The binder covers a largely hydrophobic surface on the PPPDE domain of the Arabidopsis thaliana DeSI-like protein At4g17486, where helices and loops present leucine, isoleucine and aromatic side chains.

Target sequence: TPVYLNVYDLTPVNNYLYWFGIGIFHSGIEAHNLEYCYGAHEYPTSGVYEVEPRNCPGFIFRRSVLLGTTSMSRSDFRSYMEKLSRKYHGDTYHLIAKNCNHFTEEVCLQLTGKPIPGWINRLARVGSFCNCLLPESI

Starting minibinder, 73 residues: GAERILELLRSLRENFNFPGSDEQGKQIKDYLKFVISDKVIDESREELKGVSDLEEIFKTIRRVIRRNIENSV

Backbone model:
């Protein structure tokens, strides 16, 4: 069964933000006709939620990236995500330190052994290293 | 021109509305206020006096943003 990374823009003008070096992307993991995303809320309960593929509320769908395939059934995949969600509470969400792209990258690493494409979470990675939100490559 | 781009950035900062969770929306809004500060807009406007080339406008704004983030940390 194919596993996709669905990538979203923050705003209709995210390309401008990207050119200025301050763009933010959101992503979710799609398998078995369901998409899993990590988001913020106030409680120490799971921040992982399910949405219709390519329809995450609040974001603008940009593209899908095929990550690979899984042999897990729908029920096994859901159980895997439920277990993983225990590490991703809504109250621990942080735009730089622990965002949706950290969640999708952990899933991608566990399923394929490879990270998600680097441009998706570049600003969070640069911010974590040097306390700076603007990478040199912008 | 330059004022149109600065107005677009200010409008994004002021009119951002996230239909998802309040906490996630607050973090994004705080981020936009941090990177698109009044200081950034004011400094960009000053440095863009007499500049009409689009590429130079984008480079100038990017430089001002980078400088202000670096000075804040």
């Amino acid at each position: 069964t194919p596993v996709y990374l669905n990538v979203y823009d923050l705003t209709p003008v995210n390309n401008y933000l990207y050119w200025f070096g301050i763009g933010i992307f959101h992503s979710g993991i799609e398998a078995h006709n369901l998409e899993y995303c990590y988001g913020a809320h106030e409680y120490p309960t799971s921040g992982v939620y399910e949405v219709e593929p390519r329809n995450c509320p609040g974001f603008i769908f940009r593209r899908s990236v095929l990550l690979g395939t899984t042999s897990m059934s729908r029920s096994d995949f859901r159980s895997y995500m439920e277990k993983l969600s225990r590490k991703y509470h809504g109250d621990t969400y942080h735009l730089i330190a622990k965002n949706c792209n950290h969640f999708t990258e952990e899933v991608c690493l566990q399923l394929t052994g490879k990270p998600i494409p680097g441009w998706i979470n570049r600003l969070a990675r640069v911010g974590s290293f040097c306390n700076c939100l603007l990478p040199e490559s912008i | 021109g330059a004022e149109r781009i600065l107005e677009l950035l200010r409008s994004l900062r002021e009119n951002f509305n996230f239909p998802g969770s309040d906490e996630q929306g607050k973090q994004i809004k705080d981020y936009l206020k941090f990177v698109i500060s009044d200081k950034v807009i004011d400094e960009s406007r000053e440095e863009l006096k007499g500049v009409s080339d689009l590429e130079e406008i984008f480079k100038t704004i990017r430089r001002v943003i980078r400088r202000n983030i670096e000075n804040s940390v």

All structures and outcomes here are computed, and none has been measured. Each variant is made from the best design so far, the incumbent, and compared with it. Changes are always to the binder.

## Variant 1: N17P/L32F

Neither loop residue N17 nor L32 in helix 2 keeps contact with the target. What happens with a stiffer loop and a larger hydrophobic side chain?

Result: Predicted affinity is about the same, and the starting design stays. F32 reaches target L17, but the binder shifts and its F16 and I28 leave target L10, so gains and losses may cancel.

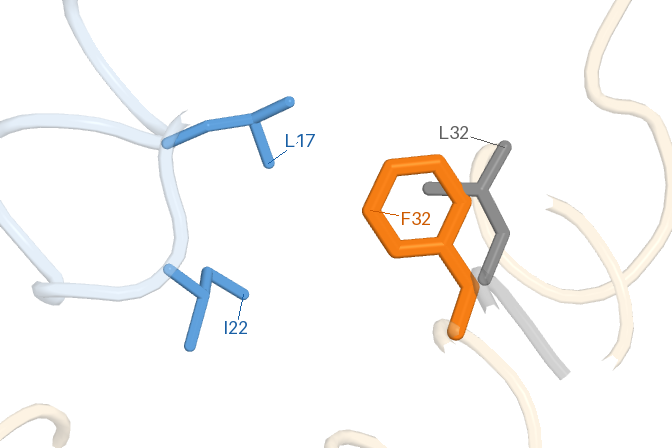
L32F beside target L17 and I22, with the old side chain gray, the new one orange and target residues blue. The close-ups each come from a single predicted structure, whose polar contacts are dashed; the text goes by what most predictions agree on, which may be fewer bonds.

## Variant 2: F16P/Q24L/L32F/V73Q

Binder F16 rests on target L10 and T11, and Q24 both touches and hydrogen-bonds to target Y93. L32 and V73 have no stable partners. What does replacing all four do?

Result: The variant roughly ties in silico and is set aside. P16 makes no lasting contact, though binder F18 takes over target L10 and T11, perhaps compensating. L24 stays against target Y93, F32 meets target L17 and I24, and Q73 hydrogen-bonds to the target backbone at C130 and N131.

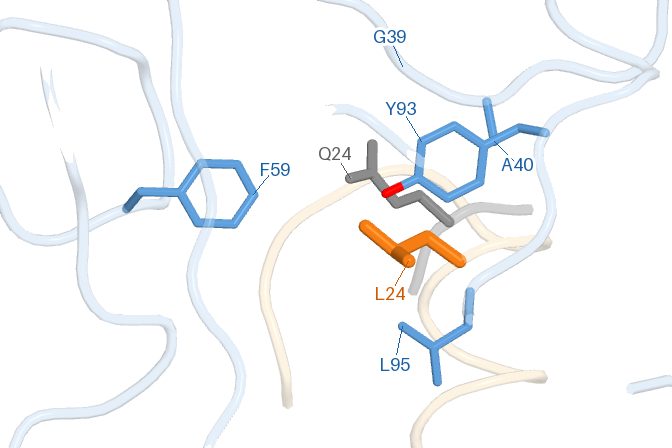
Q24L near target A40, F59, Y93 and L95.

## Variant 3: F16V/Q24W/I61F/I69W

F16 and Q24 are changed again, along with I61, which lies on target F20, and I69, which grazes target I22, C132 and L133. How does the site take three new aromatic side chains and the loss of one?

Result: The variant underperforms by a wide margin in silico, with no reliable binding arrangement. Crowding is plausible, but no single change can be blamed.

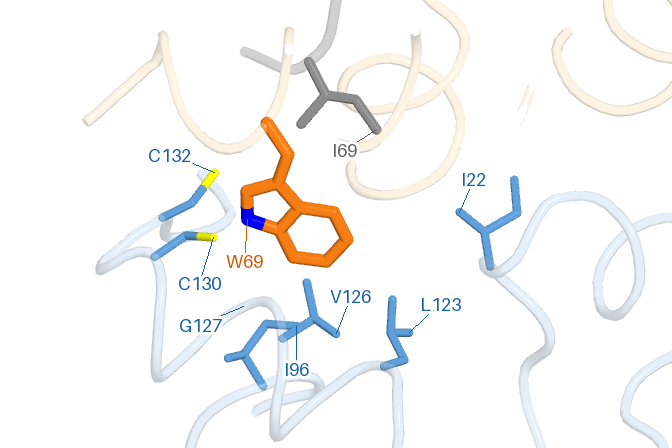
I69W among target I22, V126, C130 and C132.

## Variant 4: E23L/Q24L/L32F/I36L

Binder E23 touches target A40, Q24 hydrogen-bonds to target Y93, I36 sits on target I22, and L32 has no regular partner. What comes of a more hydrophobic helix 2, with leucine in the loop after it?

Result: These changes are expected to enhance affinity, and the variant becomes the incumbent. L23 meets target A40 and H41, L24 keeps target Y93, F32 reaches target L17, and L36 holds target I22. Binder F34 also gains target L134 and P135. Broader nonpolar burial probably helps, but the credit belongs to the set, since Q24L and L32F also appear in a tie.

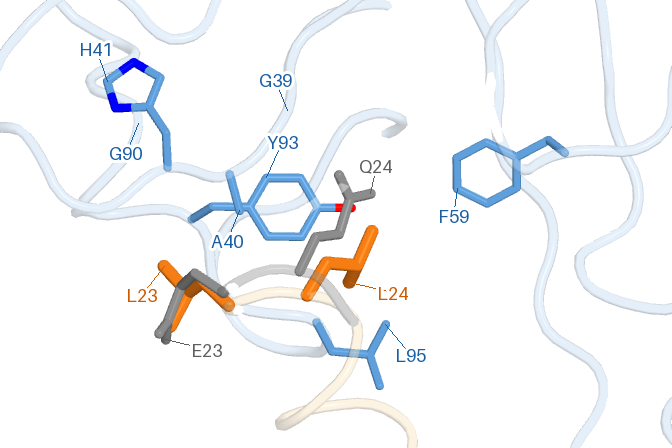
Q24L and E23L beside target A40, H41, F59 and Y93.

## Variant 5: N17P/D22P

Neither N17 nor D22, at the start of helix 2, holds on to the target. Proline restricts the backbone, so what do two of them do here?

Result: The pair is expected to reduce affinity and is dropped. P22 only brushes target E42, while binder F18, I28 and F34 lose target G58, L95 and L134 respectively. Despite gains elsewhere, the stiffer backbone may seat helix 2 less well.

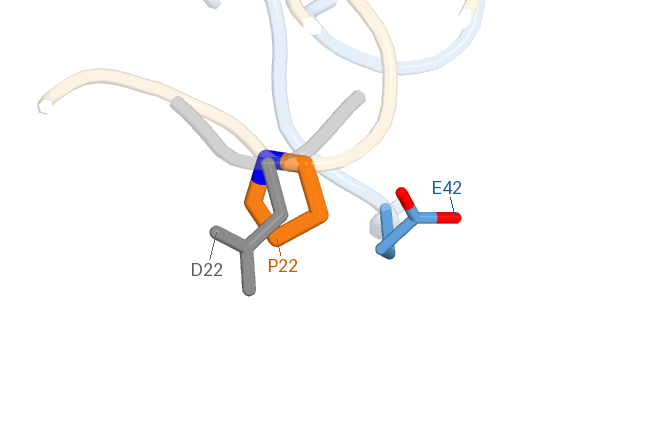
D22P next to target E42.

## Variant 6: L9I/Q27I/V35E/L36V

Binder L9 lies on target F20, V35 and L36 both touch target I22, and Q27 hydrogen-bonds to the target backbone at Y93 and L95. What follows from three β-branched side chains and a glutamate?

Result: Predicted affinity falls sharply, and the binder cannot be placed with confidence. Isoleucine cannot make glutamine's side-chain hydrogen bonds, and E35 would put a charge against hydrophobic target I22. Either could contribute.

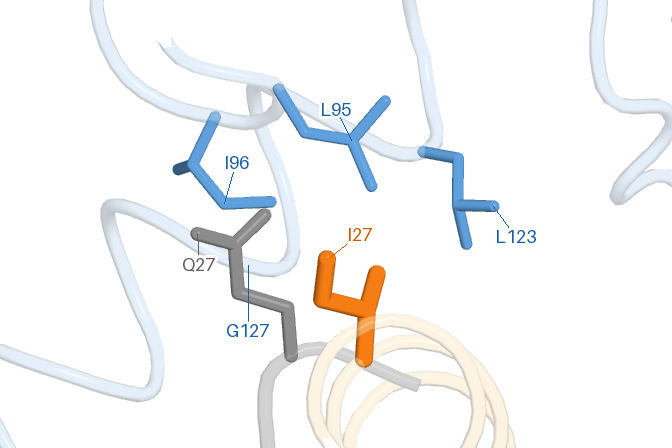
Q27I near target L95, I96 and L123, with the old binder laid onto the new pose.

## Variant 7: L23Y/I61M

Binder L23 contacts target A40 and H41, and I61 contacts target F20. How do a ring and a flexible methionine compare?

Result: Little changes in silico, so variant 4 remains the incumbent. Y23 still touches target A40 and M61 still touches target F20, suggesting some freedom of shape at both positions.

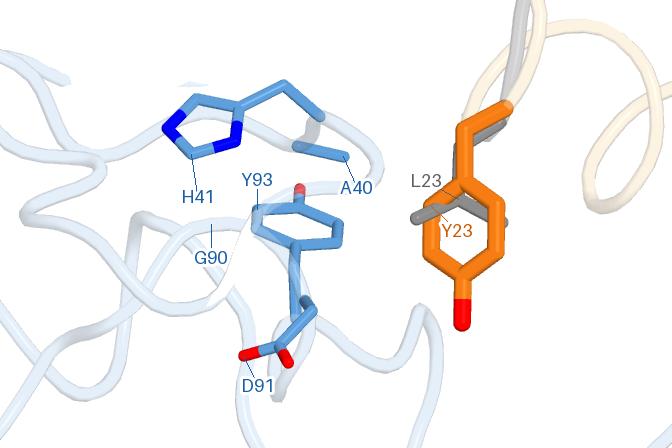
L23Y near target A40, H41 and Y93.

## Variant 8: E70R/V73Q

E70 in helix 4 has no lasting target contact, and the terminal V73 leans on target C132. What do a charge reversal and a polar tip bring?

Result: The variant slightly outperforms the incumbent in silico and replaces it. Q73 lies against target L133, while binder L24 gains target F59 and F32 gains target L10. R70 finds no steady partner, and the contacts do not reveal which change matters.

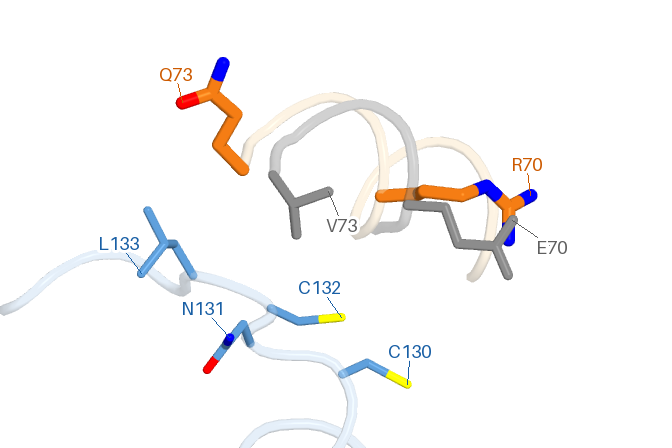
V73Q and E70R with target C130, N131, C132 and L133.

## Variant 9: L12V/F18L/P19L/Q27A

Binder L12 touches target L17, F18 covers target L10, G58 and F59, and P19 meets target G58. Q27 bonds to the target backbone at Y93 and L95. What if three side chains shrink and the proline goes?

Result: A large reduction in affinity is expected, and no dependable pose emerges. Thinner packing, a looser loop and the loss of Q27's amide are all possible causes.

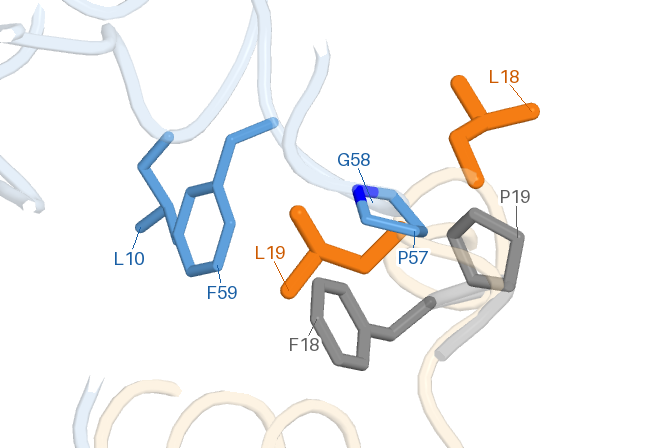
P19L and F18L beside target L10, P57, G58 and F59.

## Variant 10: F16P/N17P

Binder F16 rests on target L10 and T11, while N17 remains unengaged. Each proline has appeared in other company, so how do they fare side by side?

Result: Together they slightly outperform the incumbent in silico and are carried forward. P16 gives up the ring's contacts, and P17 just skims target L10 and T11. The binder shifts, bringing L24 onto target L95 and Q27 against target H94 and L95, as F18 leaves target G58 and F59. The stiffened loop may favor this seating of helix 2, though earlier variants show that neither proline guarantees a gain.

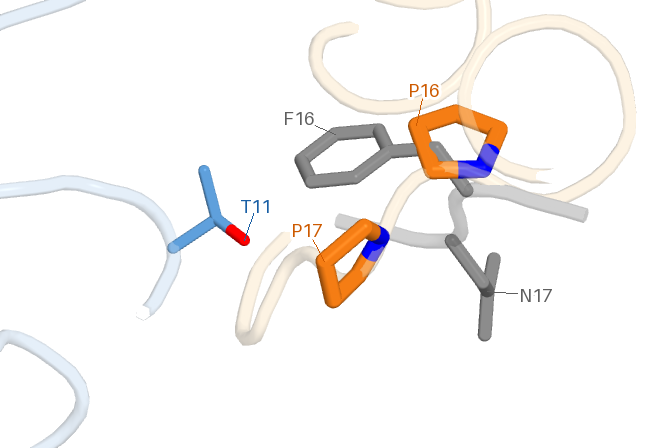
F16P and N17P near target T11, with the old binder laid onto the new pose.

## Variant 11: S11I/P17N/Y31F/F34E

Binder Y31 hydrogen-bonds to the backbone of target I22 and nestles among target I22, I24, L95, L123 and V126. F34 covers target F129, C130 and L133, P17 skims target L10 and T11, and S11 has no stable contact. What do these four replacements do?

Result: In silico the variant underperforms severely, without a trustworthy pose. F31 lacks the hydroxyl for that hydrogen bond, and E34 brings charge to a nonpolar patch. Both are likely suspects, but neither is tested alone.

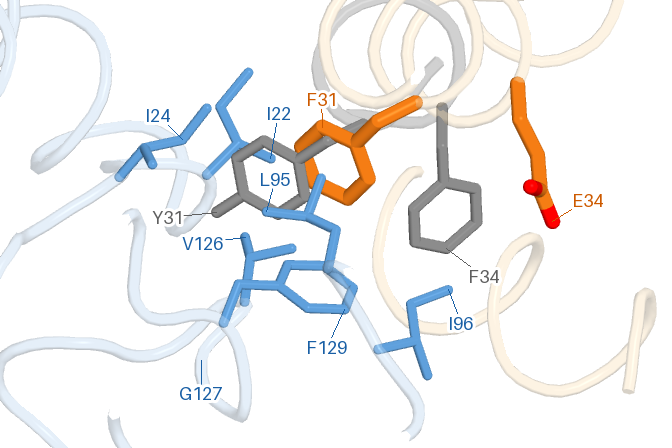
Y31F and F34E among target I22, I24, L95, V126 and F129.

## Variant 12: L8F/F34D

Binder L8 now has no steady partner, whereas F34 lies across target F129, C130 and L133. What if the first gains a ring and the second becomes aspartate?

Result: This pair is expected to reduce affinity greatly. Neither new residue keeps a target contact, and binder L24 and Q27 lose their packing against target L95. As in variant 11, an acid at position 34 seems ill suited to the hydrophobic patch, although L8F may contribute.

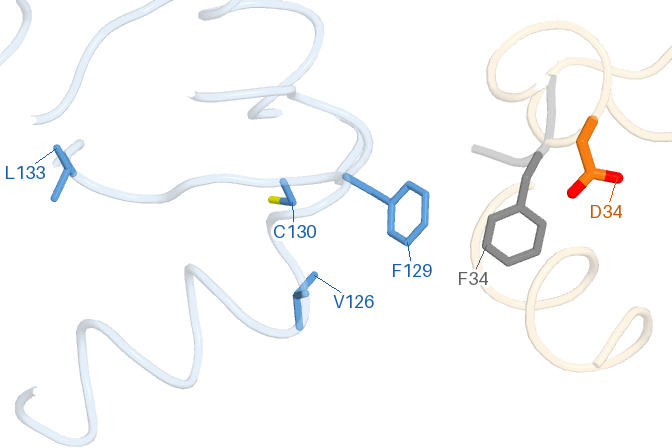
F34D beside target V126, F129, C130 and L133.

## Variant 13: Q27Y/Q73Y

Binder Q27 fits against target H94 and L95 and hydrogen-bonds to the latter's backbone, while Q73 touches target F129. How does tyrosine serve in both places?

Result: The variant falls far below the incumbent in silico. Y27 hydrogen-bonds to the backbone of target Y93, and Y73 to that of target V126 and G127. However, the binder moves, taking L12 off target L17 and L24 off target Y93 and L95. The new bonds apparently do not repay the lost packing.

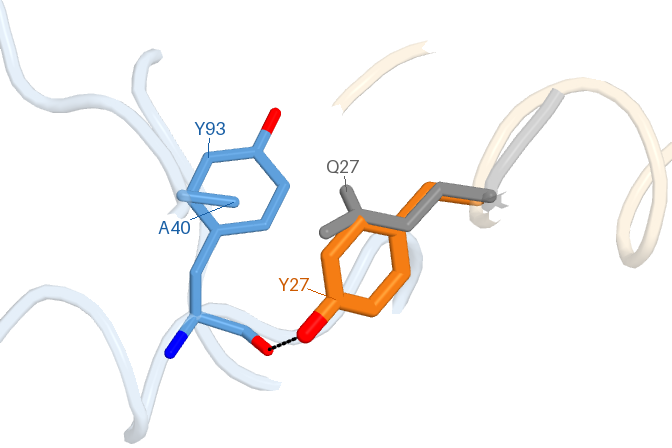
Q27Y near target A40 and Y93, with the old binder laid onto the new pose.

## Variant 14: Q27V/Q73V

Take the same glutamines, Q27 on target H94 and L95 and Q73 on target F129. What about small, nonpolar valine?

Result: Expected affinity again drops steeply. V27 touches target L95 and S137 without a hydrogen bond, the binder shifts, and its L12, L24 and I28 lose target L17, Y93 and L10 respectively. V73 keeps target F129 and is present in earlier incumbents, so Q27V is the likelier cause.

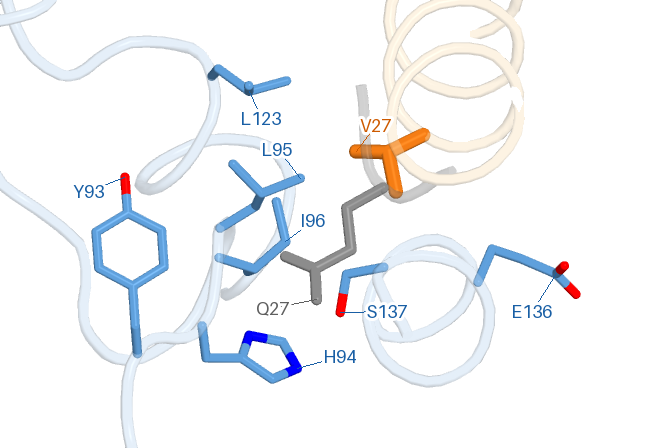
Q27V among target Y93, H94, L95 and S137.

## Variant 15: D30W/Y31M

Binder D30 only grazes target L133, while Y31 sits among target I22, I24, L95, L123 and V126, bonded to the I22 backbone. What happens when the aromatic side chain moves one position earlier?

Result: The variant underperforms heavily in silico, and its placement is uncertain. Methionine offers neither tyrosine's ring nor its hydroxyl, which may explain the loss, though the bulk of W30 could also interfere.

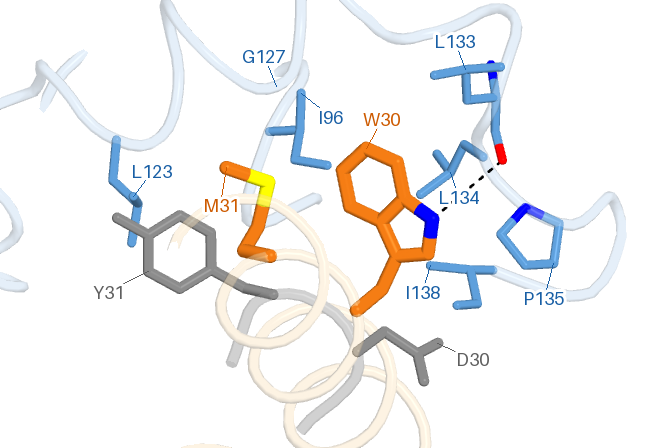
Y31M and D30W near target I96, L123, L133 and P135.

## What the target asks of a binder

The best design is variant 10, which carries F16P/N17P/E23L/Q24L/L32F/I36L/E70R/V73Q. It far outperforms the starting design in silico, with a moderately confident predicted interface.

Final sequence: GAERILELLRSLRENPPFPGSDLLGKQIKDYFKFVLSDKVIDESREELKGVSDLEEIFKTIRRVIRRNIRNSQ

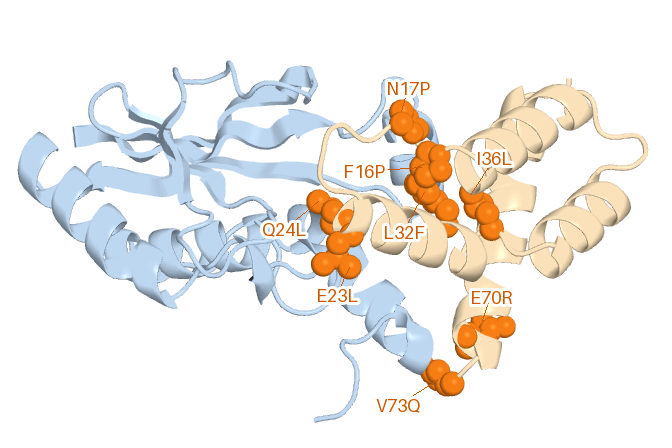
The final complex, with the target pale blue, the binder pale orange and side chains that differ from the start as orange spheres.

The predictions favor a hydrophobic face on helix 2, with polar groups placed to meet the target backbone. That means glutamine at 27 for target L95, tyrosine at 31 for target I22 and its neighbors, and phenylalanine at 34 for target F129, C130 and L133. Every variant replacing one of these fares far worse in silico, although each also carries other changes.

Around them, the models favor nonpolar packing: L24 on target Y93 and L95, I28 on target L10 and L95, L12 and F32 on target L17, and V35 and L36 on target I22. Binder L9, F58, I61, R62 and I65 surround target F20. Positions 23 and 61 appear tolerant, and paired prolines at 16 and 17 add a slight predicted benefit.

The predictions argue against acids at binder positions 34 and 35, adding several bulky rings at once, and accepting new contacts at the cost of dislodging helix 2 from target Y93 and L95.